# Varying a nanobody against a bacterial mRNA interferase

The starting design is a nanobody that lies across several strands of a bacterial mRNA interferase and reaches into the adjoining loops.

Target: MRTSIKQGDIYTSDLGTMEGHEQRGFRPVLIMQNNILNIHLNTIIIAPLTSNLSTKDALTTYFLPKTSHQLQKDSVILLHQIRGIDKTRLRKKIARIGDKEFAHIRKQLSLIFWNI

Starting nanobody: EVQLVESGGGLVQPGGSLTLSCAASGFTFSKYHMAWYRQAPGKKRELVAGILTFGNTDYMDSVKGRFTISRDNAKNSVYLQMNSLRAEDTAVYYCAAVAQSGSQRDYWGQGTLVTVSS

Co-folded model of the target and the binder:
Amino acid sequence: MRTSIKQGDIYTSDLGTMEGHEQRGFRPVLIMQNNILNIHLNTIIIAPLTSNLSTKDALTTYFLPKTSHQLQKDSVILLHQIRGIDKTRLRKKIARIGDKEFAHIRKQLSLIFWNI
Amino acid sequence: EVQLVESGGGLVQPGGSLTLSCAASGFTFSKYHMAWYRQAPGKKRELVAGILTFGNTDYMDSVKGRFTISRDNAKNSVYLQMNSLRAEDTAVYYCAAVAQSGSQRDYWGQGTLVTVSS
């Protein structure tokens, strides 16, 4: 059990081999779930990251410049592909984003769920 | 046409070493996370090692310190250096290119057999 898994951490993960438009396979993910639930649940809510910047300005994504995190490249968080996974699919913590950056991500995520 | 071609498998004694190679063609290699998976008879395919486009690497616990994944974007290749091989490392090893968008598909190689036996 990874009792140190924190909201805002970025992990490598293995999201499985399912076909379709969902992100799958070996890839980085951002921990979206709050820290109380991270301690108590066997599953965890994540959003995948990509270094493919073609969608950086879309409503369903959030651009993370490399200066705001520990990764070596700019990235895009795919908020439309938020999902629950078993904690055992998380492998290695590779970065963390700050609380201010995560607050911006939370605001962007809320826009996906509400009709305007 | 997309191809991932693994090579370097074979029969090796316990404690020995092998280097697996995977040559990629037909897609923009530098835009894909790369991984090695393996499947032993009667078992599920498992992630052995991965290397992100970001350069970060990850390994399953049982191979940490023994295996090293690397990539060479100029040669469109990914490698797995396997040292201190054990009988439980016997499996077919697959190279995989992991898509970063839902409009792209993952690619898999045909596999290369590694047998660790005395």
């Amino acid at each position: 059990m990874r009792t140190s898994i924190k909201q805002g951490d970025i992990y490598t993960s293995d999201l499985g081999t399912m076909e379709g438009h969902e992100q799958r396979g070996f890839r980085p993910v951002l921990i979206m779930q709050n820290n109380i639930l991270n301690i108590h649940l066997n599953t965890i809510i994540i959003a995948p990251l990509t270094s493919n910047l073609s969608t950086k300005d879309a409503l369903t994504t959030y651009f993370l410049p490399k200066t705001s995190h520990q990764l070596q490249k700019d990235s895009v968080i795919l908020l439309h592909q938020i999902r629950g996974i078993d904690k055992t699919r998380l492998r290695k913590k590779i970065a963390r984003i700050g609380d201010k950056e995560f607050a911006h991500i939370r605001k962007q995520l809320s826009l996906i769920f509400w009709n305007i | 046409e997309v191809q991932l071609v693994e090579s370097g498998g074979g029969l090796v004694q316990p404690g020995g070493s092998l280097t697996l190679s995977c040559a990629a063609s037909g897609f923009t290699f530098s835009k894909y996370h790369m991984a090695w998976y393996r499947q032993a008879p009667g078992k599920k395919r498992e992630l052995v090692a991965g290397i992100l486009t970001f350069g970060n690497t990850d390994y399953m616990d049982s191979v940490k310190g023994r295996f090293t994944i690397s990539r060479d974007n100029a040669k469109n290749s990914v490698y797995l250096q396997m040292n201190s091989l054990r009988a439980e490392d016997t499996a077919v090893y697959y190279c995989a290119a992991v898509a970063q968008s839902g409009s792209q598909r993952d690619y898999w190689g045909q596999g290369t057999l590694v047998t660790v036996s005395s």

Numbering is sequential along each chain, with no antibody scheme. The binder's H33, L47, L52 and V98 gather around the target's F26, R27 and P28. In CDR2, binder F54 rests against target S51, L71, K73 and S75, while binder D58 forms a salt bridge with target R91. In CDR3, binder Q100 hydrogen-bonds to target T50 and S51, and binder D106 pairs with target R24.

All structures and binding changes here are computational predictions, not measurements. Each design makes substitutions in the incumbent, the best nanobody so far.

## 1. Q100T and G102L

Q: Should I expect Q100T and G102L, both in CDR3, to leave binding intact or change it?

A: The prediction is a change for the worse. Binder Q100 hydrogen-bonds to target Q23, T50 and S51, while binder G102 only grazes the surface. The variant cannot be placed confidently, and neither substitution can be blamed alone.

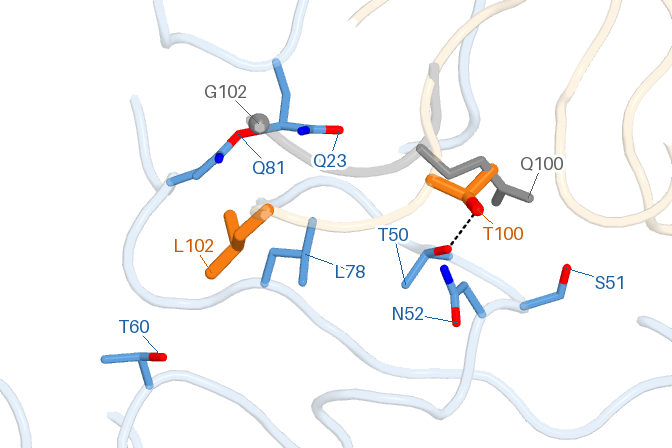
Q100T and G102L near target Q23, T50, S51 and Q81, with old side chains gray, new ones orange and target residues blue. Throughout, dashed lines are the polar contacts of just the one model drawn; a bond that most other predictions lack is treated as absent in the text.

## 2. G50D and G102L

Q: Would G50D in CDR2, together with G102L, make the binder better?

A: Probably not; it looks worse, and no reliable pose emerges. Binder G50 lies just against target F26. An aspartate there may force a charge against the aromatic ring, though the paired substitution leaves the cause open.

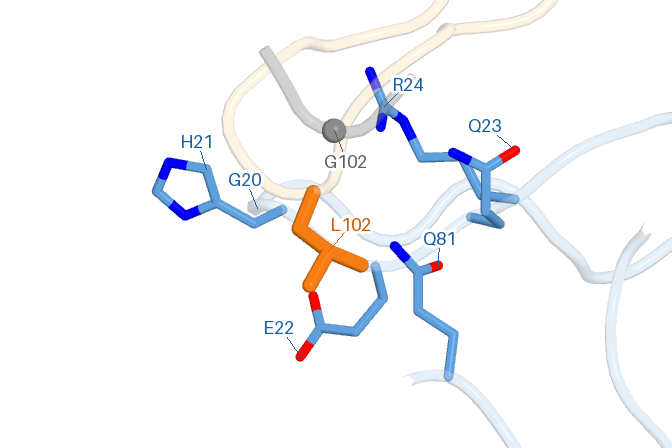
G102L laid onto the earlier design's pose, near target H21, Q23, R24 and Q81.

## 3. L52F and Q100R

Q: Does the variant with L52F in CDR2 and Q100R in CDR3 bind less or more avidly than the incumbent?

A: Less avidly, by prediction. Binder L52 fits against target T12, F26, R27 and P28, where a rigid ring may be too bulky. The new arginine could also be repelled by target R27. Without a dependable pose, both remain conjectures.

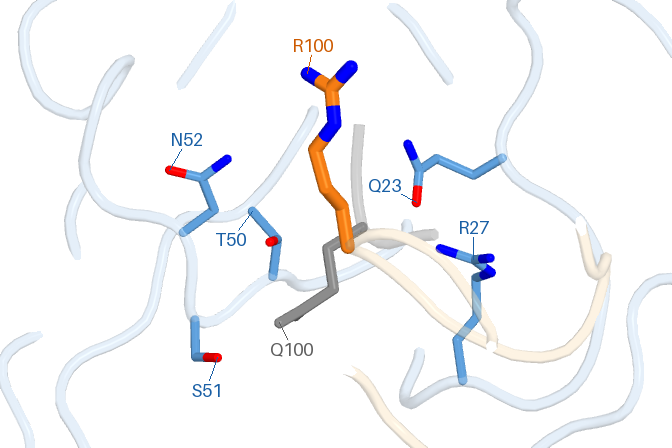
Q100R laid onto the earlier design's pose, near target R27, T50 and S51.

## 4. G50F

Q: Should G50F in CDR2 preserve binding or alter it?

A: It is predicted to alter it for the worse, leaving the binder's placement uncertain. Glycine already brushes target F26 without a side chain, so there is probably little room here. That would fit the G50D result too.

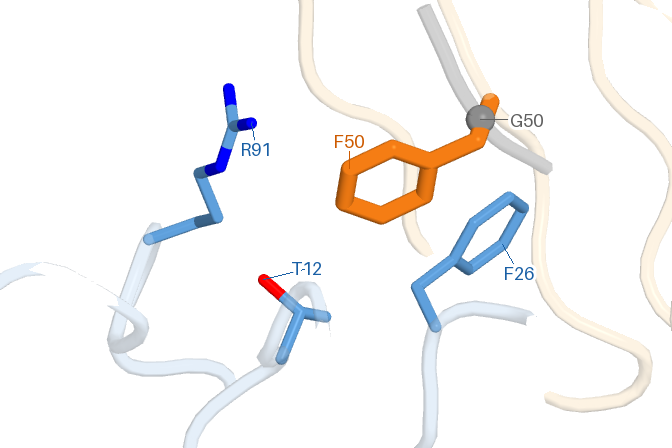
G50F beside target T12, F26 and R91.

## 5. F54L and N56I

Q: Would the CDR2 pair F54L and N56I improve the binder?

A: Probably not; it looks worse. Binder F54 covers target S51, L71, K73 and S75, and binder N56 leans on target I94. Leucine may cover that loop surface less well than a broad ring, but the variant has no settled pose, and the isoleucine could also be responsible.

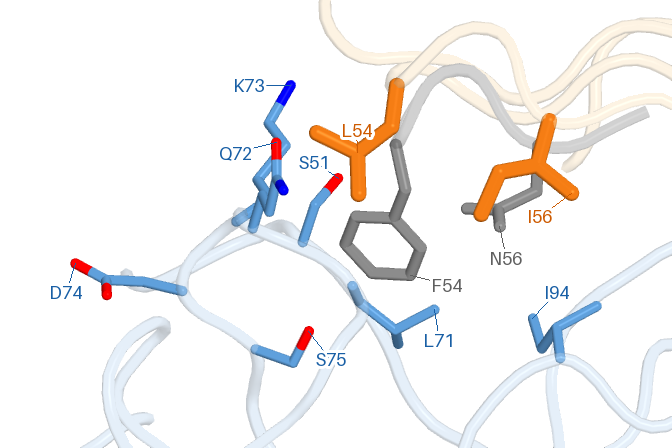
F54L and N56I with target S51, L71, K73, S75 and I94.

## 6. L52F and D58T

Q: With L52F and D58T in CDR2, is binding weaker or stronger than the incumbent's?

A: It is computed to be weaker, with no trustworthy pose. Binder D58 hydrogen-bonds to target T12 and makes a salt bridge with target R91, which neutral threonine cannot reproduce. L52F may add crowding near target P28, so the cost cannot be assigned to either.

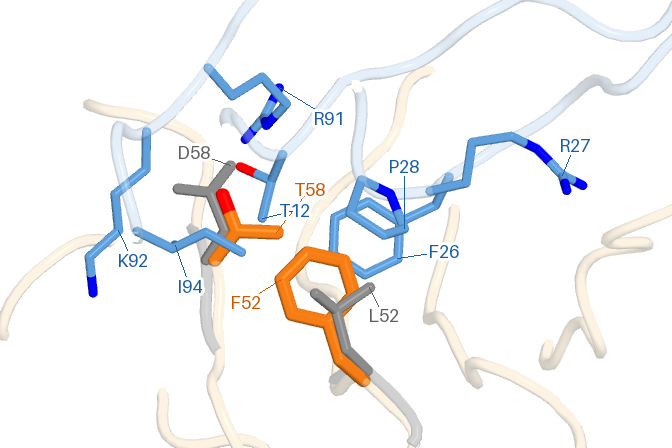
D58T and L52F laid onto the earlier design's pose, near target T12, F26, P28 and R91.

## 7. Q100G

Q: Should I expect Q100G in CDR3 to leave binding intact or change it?

A: Predicted binding stays about the same, and the incumbent keeps its place. Glycine retains a backbone hydrogen bond to target T50 but gives up glutamine's other bonds. Elsewhere, binder V98 gains contact with target R27, and binder F54 loses target S51. The glutamine side chain therefore seems dispensable, and its absence alone is unlikely to explain designs 1 and 3.

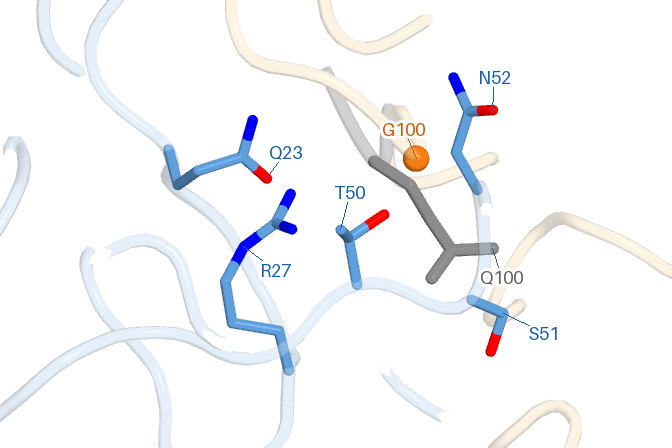
Q100G beside target Q23, R27, T50 and S51.

## 8. L52R and N56D

Q: Would L52R and N56D, both in CDR2, make a better binder?

A: Probably not; it looks worse and cannot be positioned with confidence. Arginine puts a positive charge where leucine nestles against target F26, R27 and P28, and aspartate puts a negative one beside the target's nonpolar I94. Either charge could be costly to bury.

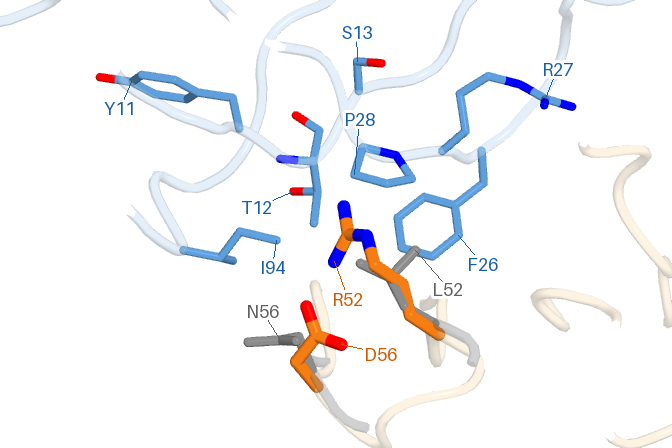
L52R and N56D laid onto the earlier design's pose, near target F26, R27, P28 and I94.

## 9. D58A

Q: Does the CDR2 variant D58A bind less or more avidly than the incumbent?

A: Less avidly, the prediction says, and its pose is unresolved. Alanine can supply neither the side-chain hydrogen bond to target T12 nor the salt bridge to target R91. Because the substitution comes alone, it suggests that this carboxylate anchors the interface.

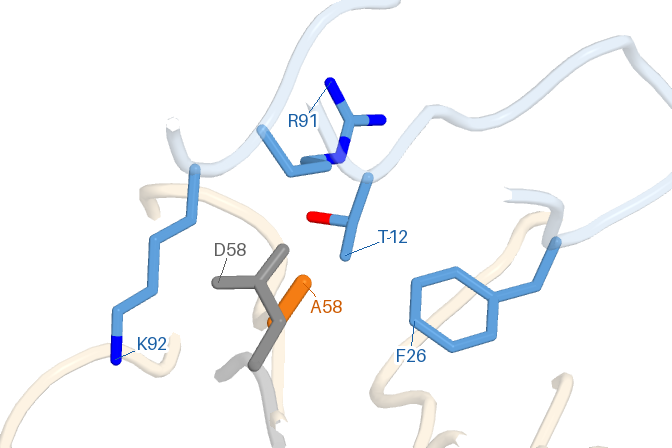
D58A with target T12, F26, R91 and K92.

## 10. V98S and S101D

Q: Should V98S and S101D in CDR3 leave binding as it is, or change it?

A: They change predicted binding greatly for the better, and both are carried forward. Binder V98 rests on target G25 and F26, whereas serine hydrogen-bonds to the backbone of F26, so a small polar group may suit this strand edge. Binder S101 skims target Q23 and N52, and aspartate skims only N52.

The gain comes despite binder Y59 losing its backbone bond to target R91 and binder D106 losing its packing against target R24. This design does not separate the two contributions.

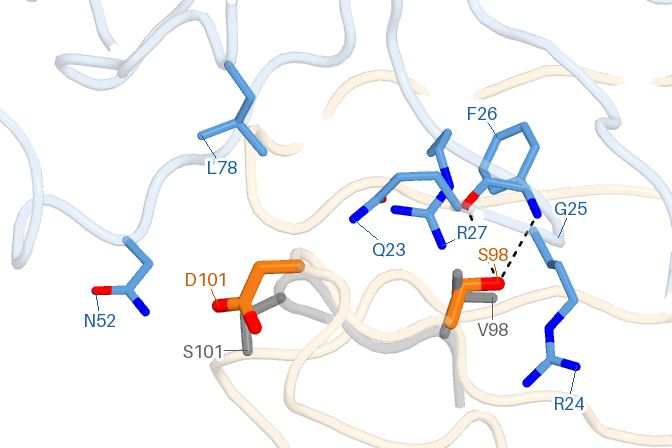
V98S and S101D near target G25, F26, R27 and N52.

## 11. S98G

Q: Would S98G in CDR3 improve on the new incumbent?

A: Probably not; it looks worse. Glycine loses the hydrogen bond to the target F26 backbone and only brushes target R27. Binder Y37 picks up a bond to that backbone, but binder T53, F54 and Q100 each lose a contact with target K73 or S51. The serine hydroxyl appears to help seat the binder.

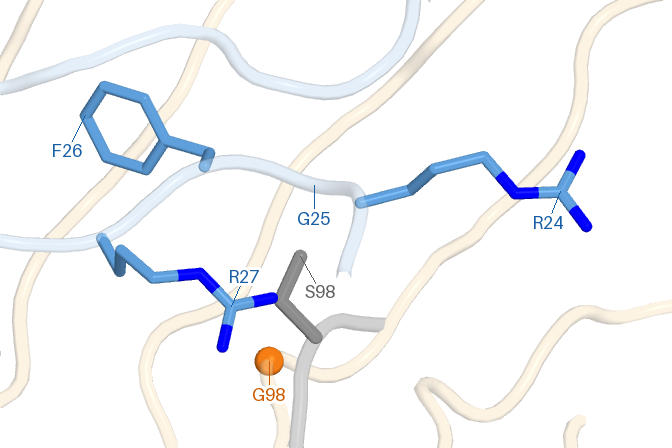
S98G beside target G25, F26 and R27.

## 12. N56M and D106Y

Q: Do N56M in CDR2 and D106Y in CDR3 give looser or tighter binding?

A: Looser, as modelled. Methionine keeps asparagine's contact with target I94. Tyrosine lies against target R24 and G25 but forfeits the salt bridge to R24, and binder T53 loses its hydrogen bonds to target S51 and K73. Packing may be a poor trade for charge pairing here, although D106Y is not tested alone.

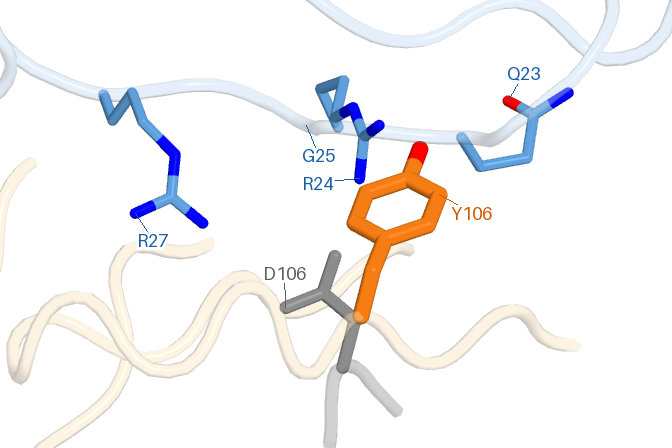
D106Y with target Q23, R24, G25 and R27.

## 13. S98E

Q: Should I expect S98E in CDR3 to preserve binding or change it?

A: Expect a change for the worse. Glutamate touches target G25 but loses serine's bond to the F26 backbone. Binder A35, Y37 and L47 also lose contacts with target F26, D14 and R91, respectively. A long, charged side chain probably disturbs this close fit.

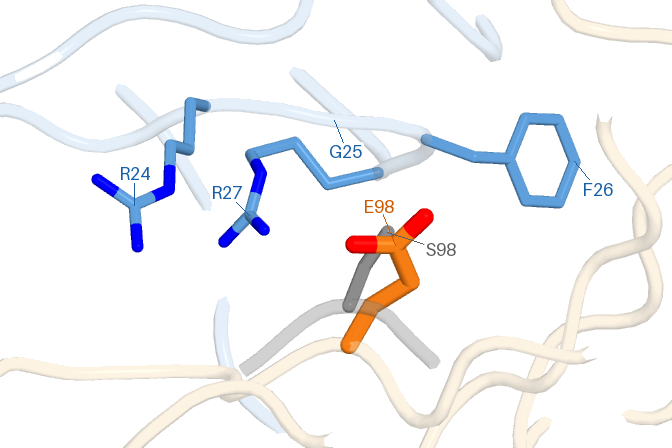
S98E beside target R24, G25 and F26.

## 14. H33L and Y59E

Q: Would H33L in CDR1 and Y59E in CDR2 make the binder better?

A: Probably not; it looks far worse, with no convincing pose. In the incumbent, binder H33 lies across target F26, R27 and P28, while binder Y59 hardly reaches target R91. Losing the flat histidine ring is the likelier cause, but the pair cannot establish that.

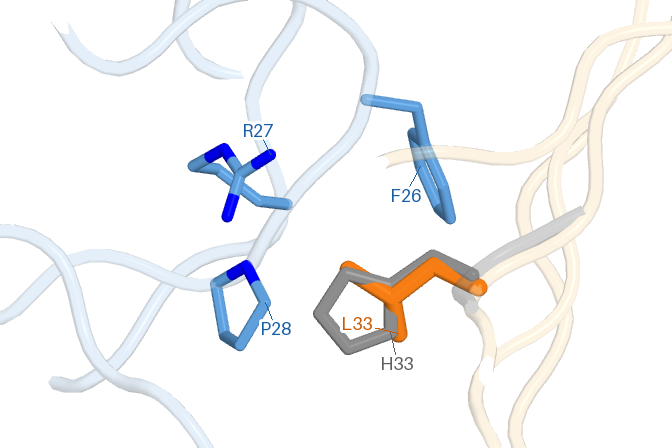
H33L against target F26, R27 and P28.

## 15. F54L and D58I

Q: Does the CDR2 variant with F54L and D58I bind less or more avidly?

A: Far less avidly, by prediction, and its placement is unclear. It removes both the ring that spans target P28, S51, L71, K73 and S75 and the carboxylate that holds target T12 and R91. D58A already suggests that the second loss is costly; the share due to F54L is unknown.

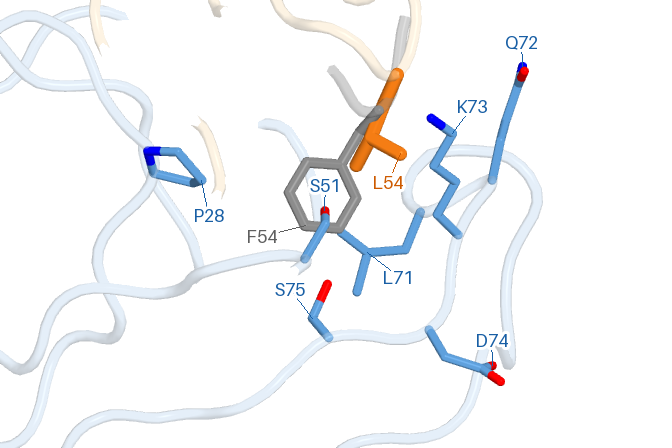
F54L among target P28, S51, L71, K73 and S75.

## 16. D101T

Q: Should D101T in CDR3 leave binding intact or shift it?

A: The computed shift is for the worse. Aspartate only grazes target N52, and threonine grazes target Q23 and N52. Binder G102 and D106 gain contacts with target H21 and R24, while binder F54 loses target S75. These contacts do not clearly explain the preference for aspartate.

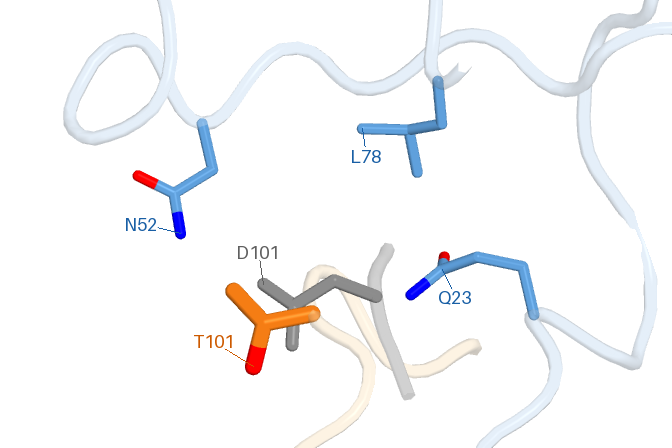
D101T near target Q23, N52 and L78.

## 17. Y59W and G102L

Q: Would Y59W in CDR2 and G102L in CDR3 improve the binder?

A: Probably, yes, and both enter the incumbent. Where glycine makes only glancing contact, binder L102 settles against target R24, R27, P48 and R83, and its backbone hydrogen-bonds to target R24 and Q81. Proline and the aliphatic stems of arginines can offer leucine a nonpolar seat. Binder D101 now engages target L78 and Q81, and binder W59 makes a backbone bond to target R91.

The contacts point toward L102, but neither substitution is isolated. G102L also appears in designs 1 and 2, so its partners or the surrounding loop probably matter.

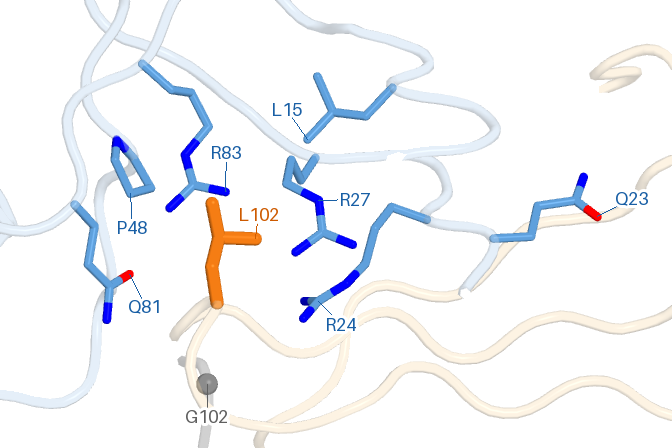
G102L among target R24, R27, P48, Q81 and R83.

## 18. T53L and S98T

Q: With T53L in CDR2 and S98T in CDR3, is binding weaker or stronger?

A: It is predicted to be much weaker. Binder L53 still touches target S51 and K73 but loses threonine's hydrogen bonds to them. Binder T98 keeps the bond to the target F26 backbone and adds packing against G25 and R27, while binder Y37, L47 and F54 each lose a contact. Lost polar bonds, crowding by the extra methyl group, or both could be responsible.

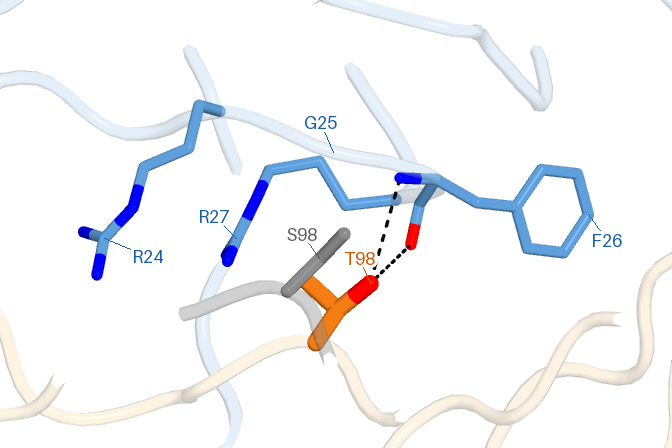
S98T beside target G25, F26 and R27.

## 19. K31D

Q: Should I expect K31D in CDR1 to leave binding intact or change it?

A: The prediction is a change for the better, and the substitution is kept. Lysine has no persistent target contact, and aspartate only just reaches target N52, so direct contacts do not explain the gain. Reversing the charge may suit a target surface rich in arginine and lysine.

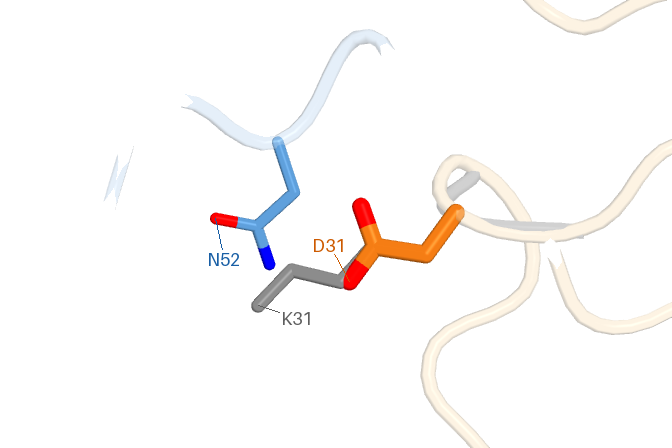
K31D near target N52.

## What the predictions favor

The best design overall is design 19, which carries K31D, Y59W, V98S, S101D and G102L. It is predicted to bind far better than the start, with a confidently modelled interface.

Final nanobody: EVQLVESGGGLVQPGGSLTLSCAASGFTFSDYHMAWYRQAPGKKRELVAGILTFGNTDWMDSVKGRFTISRDNAKNSVYLQMNSLRAEDTAVYYCAASAQDLSQRDYWGQGTLVTVSS

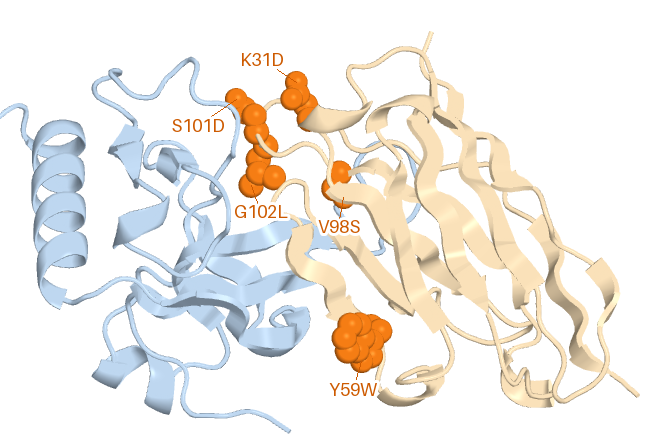
The whole final complex, with the target pale blue, the binder pale orange and side chains that differ from the start as orange spheres.

The predictions favor a close fit around the target's F26, R27 and P28. The binder supplies a flat ring at H33, an aliphatic side chain at L52, no side chain at G50 and a small hydroxyl at S98 that reaches the target backbone. Alongside, the binder's polar T53 and aromatic F54 hold the target loops around S51 and K73, although the evidence for H33, L52, T53 and F54 comes from paired substitutions.

Around this core, the predictions favor acidic binder residues: D58 against target R91, D106 against target R24 and R27, D101 beside target Q81, and D31 at the periphery. Binder L102 adds nonpolar packing near target P48 when accompanied by the binder's W59, S98 and D101. The side chain of binder Q100 seems to matter less than its hydrogen bonds suggest.

The clearest things to avoid in the binder are bulk at position 50, loss of the carboxylate at 58, glycine or glutamate at 98, and threonine at 101. More tentatively, the predictions discourage large or charged residues at 52, leucine at 33, 53 or 54, and trading the salt bridge at 106 for aromatic packing.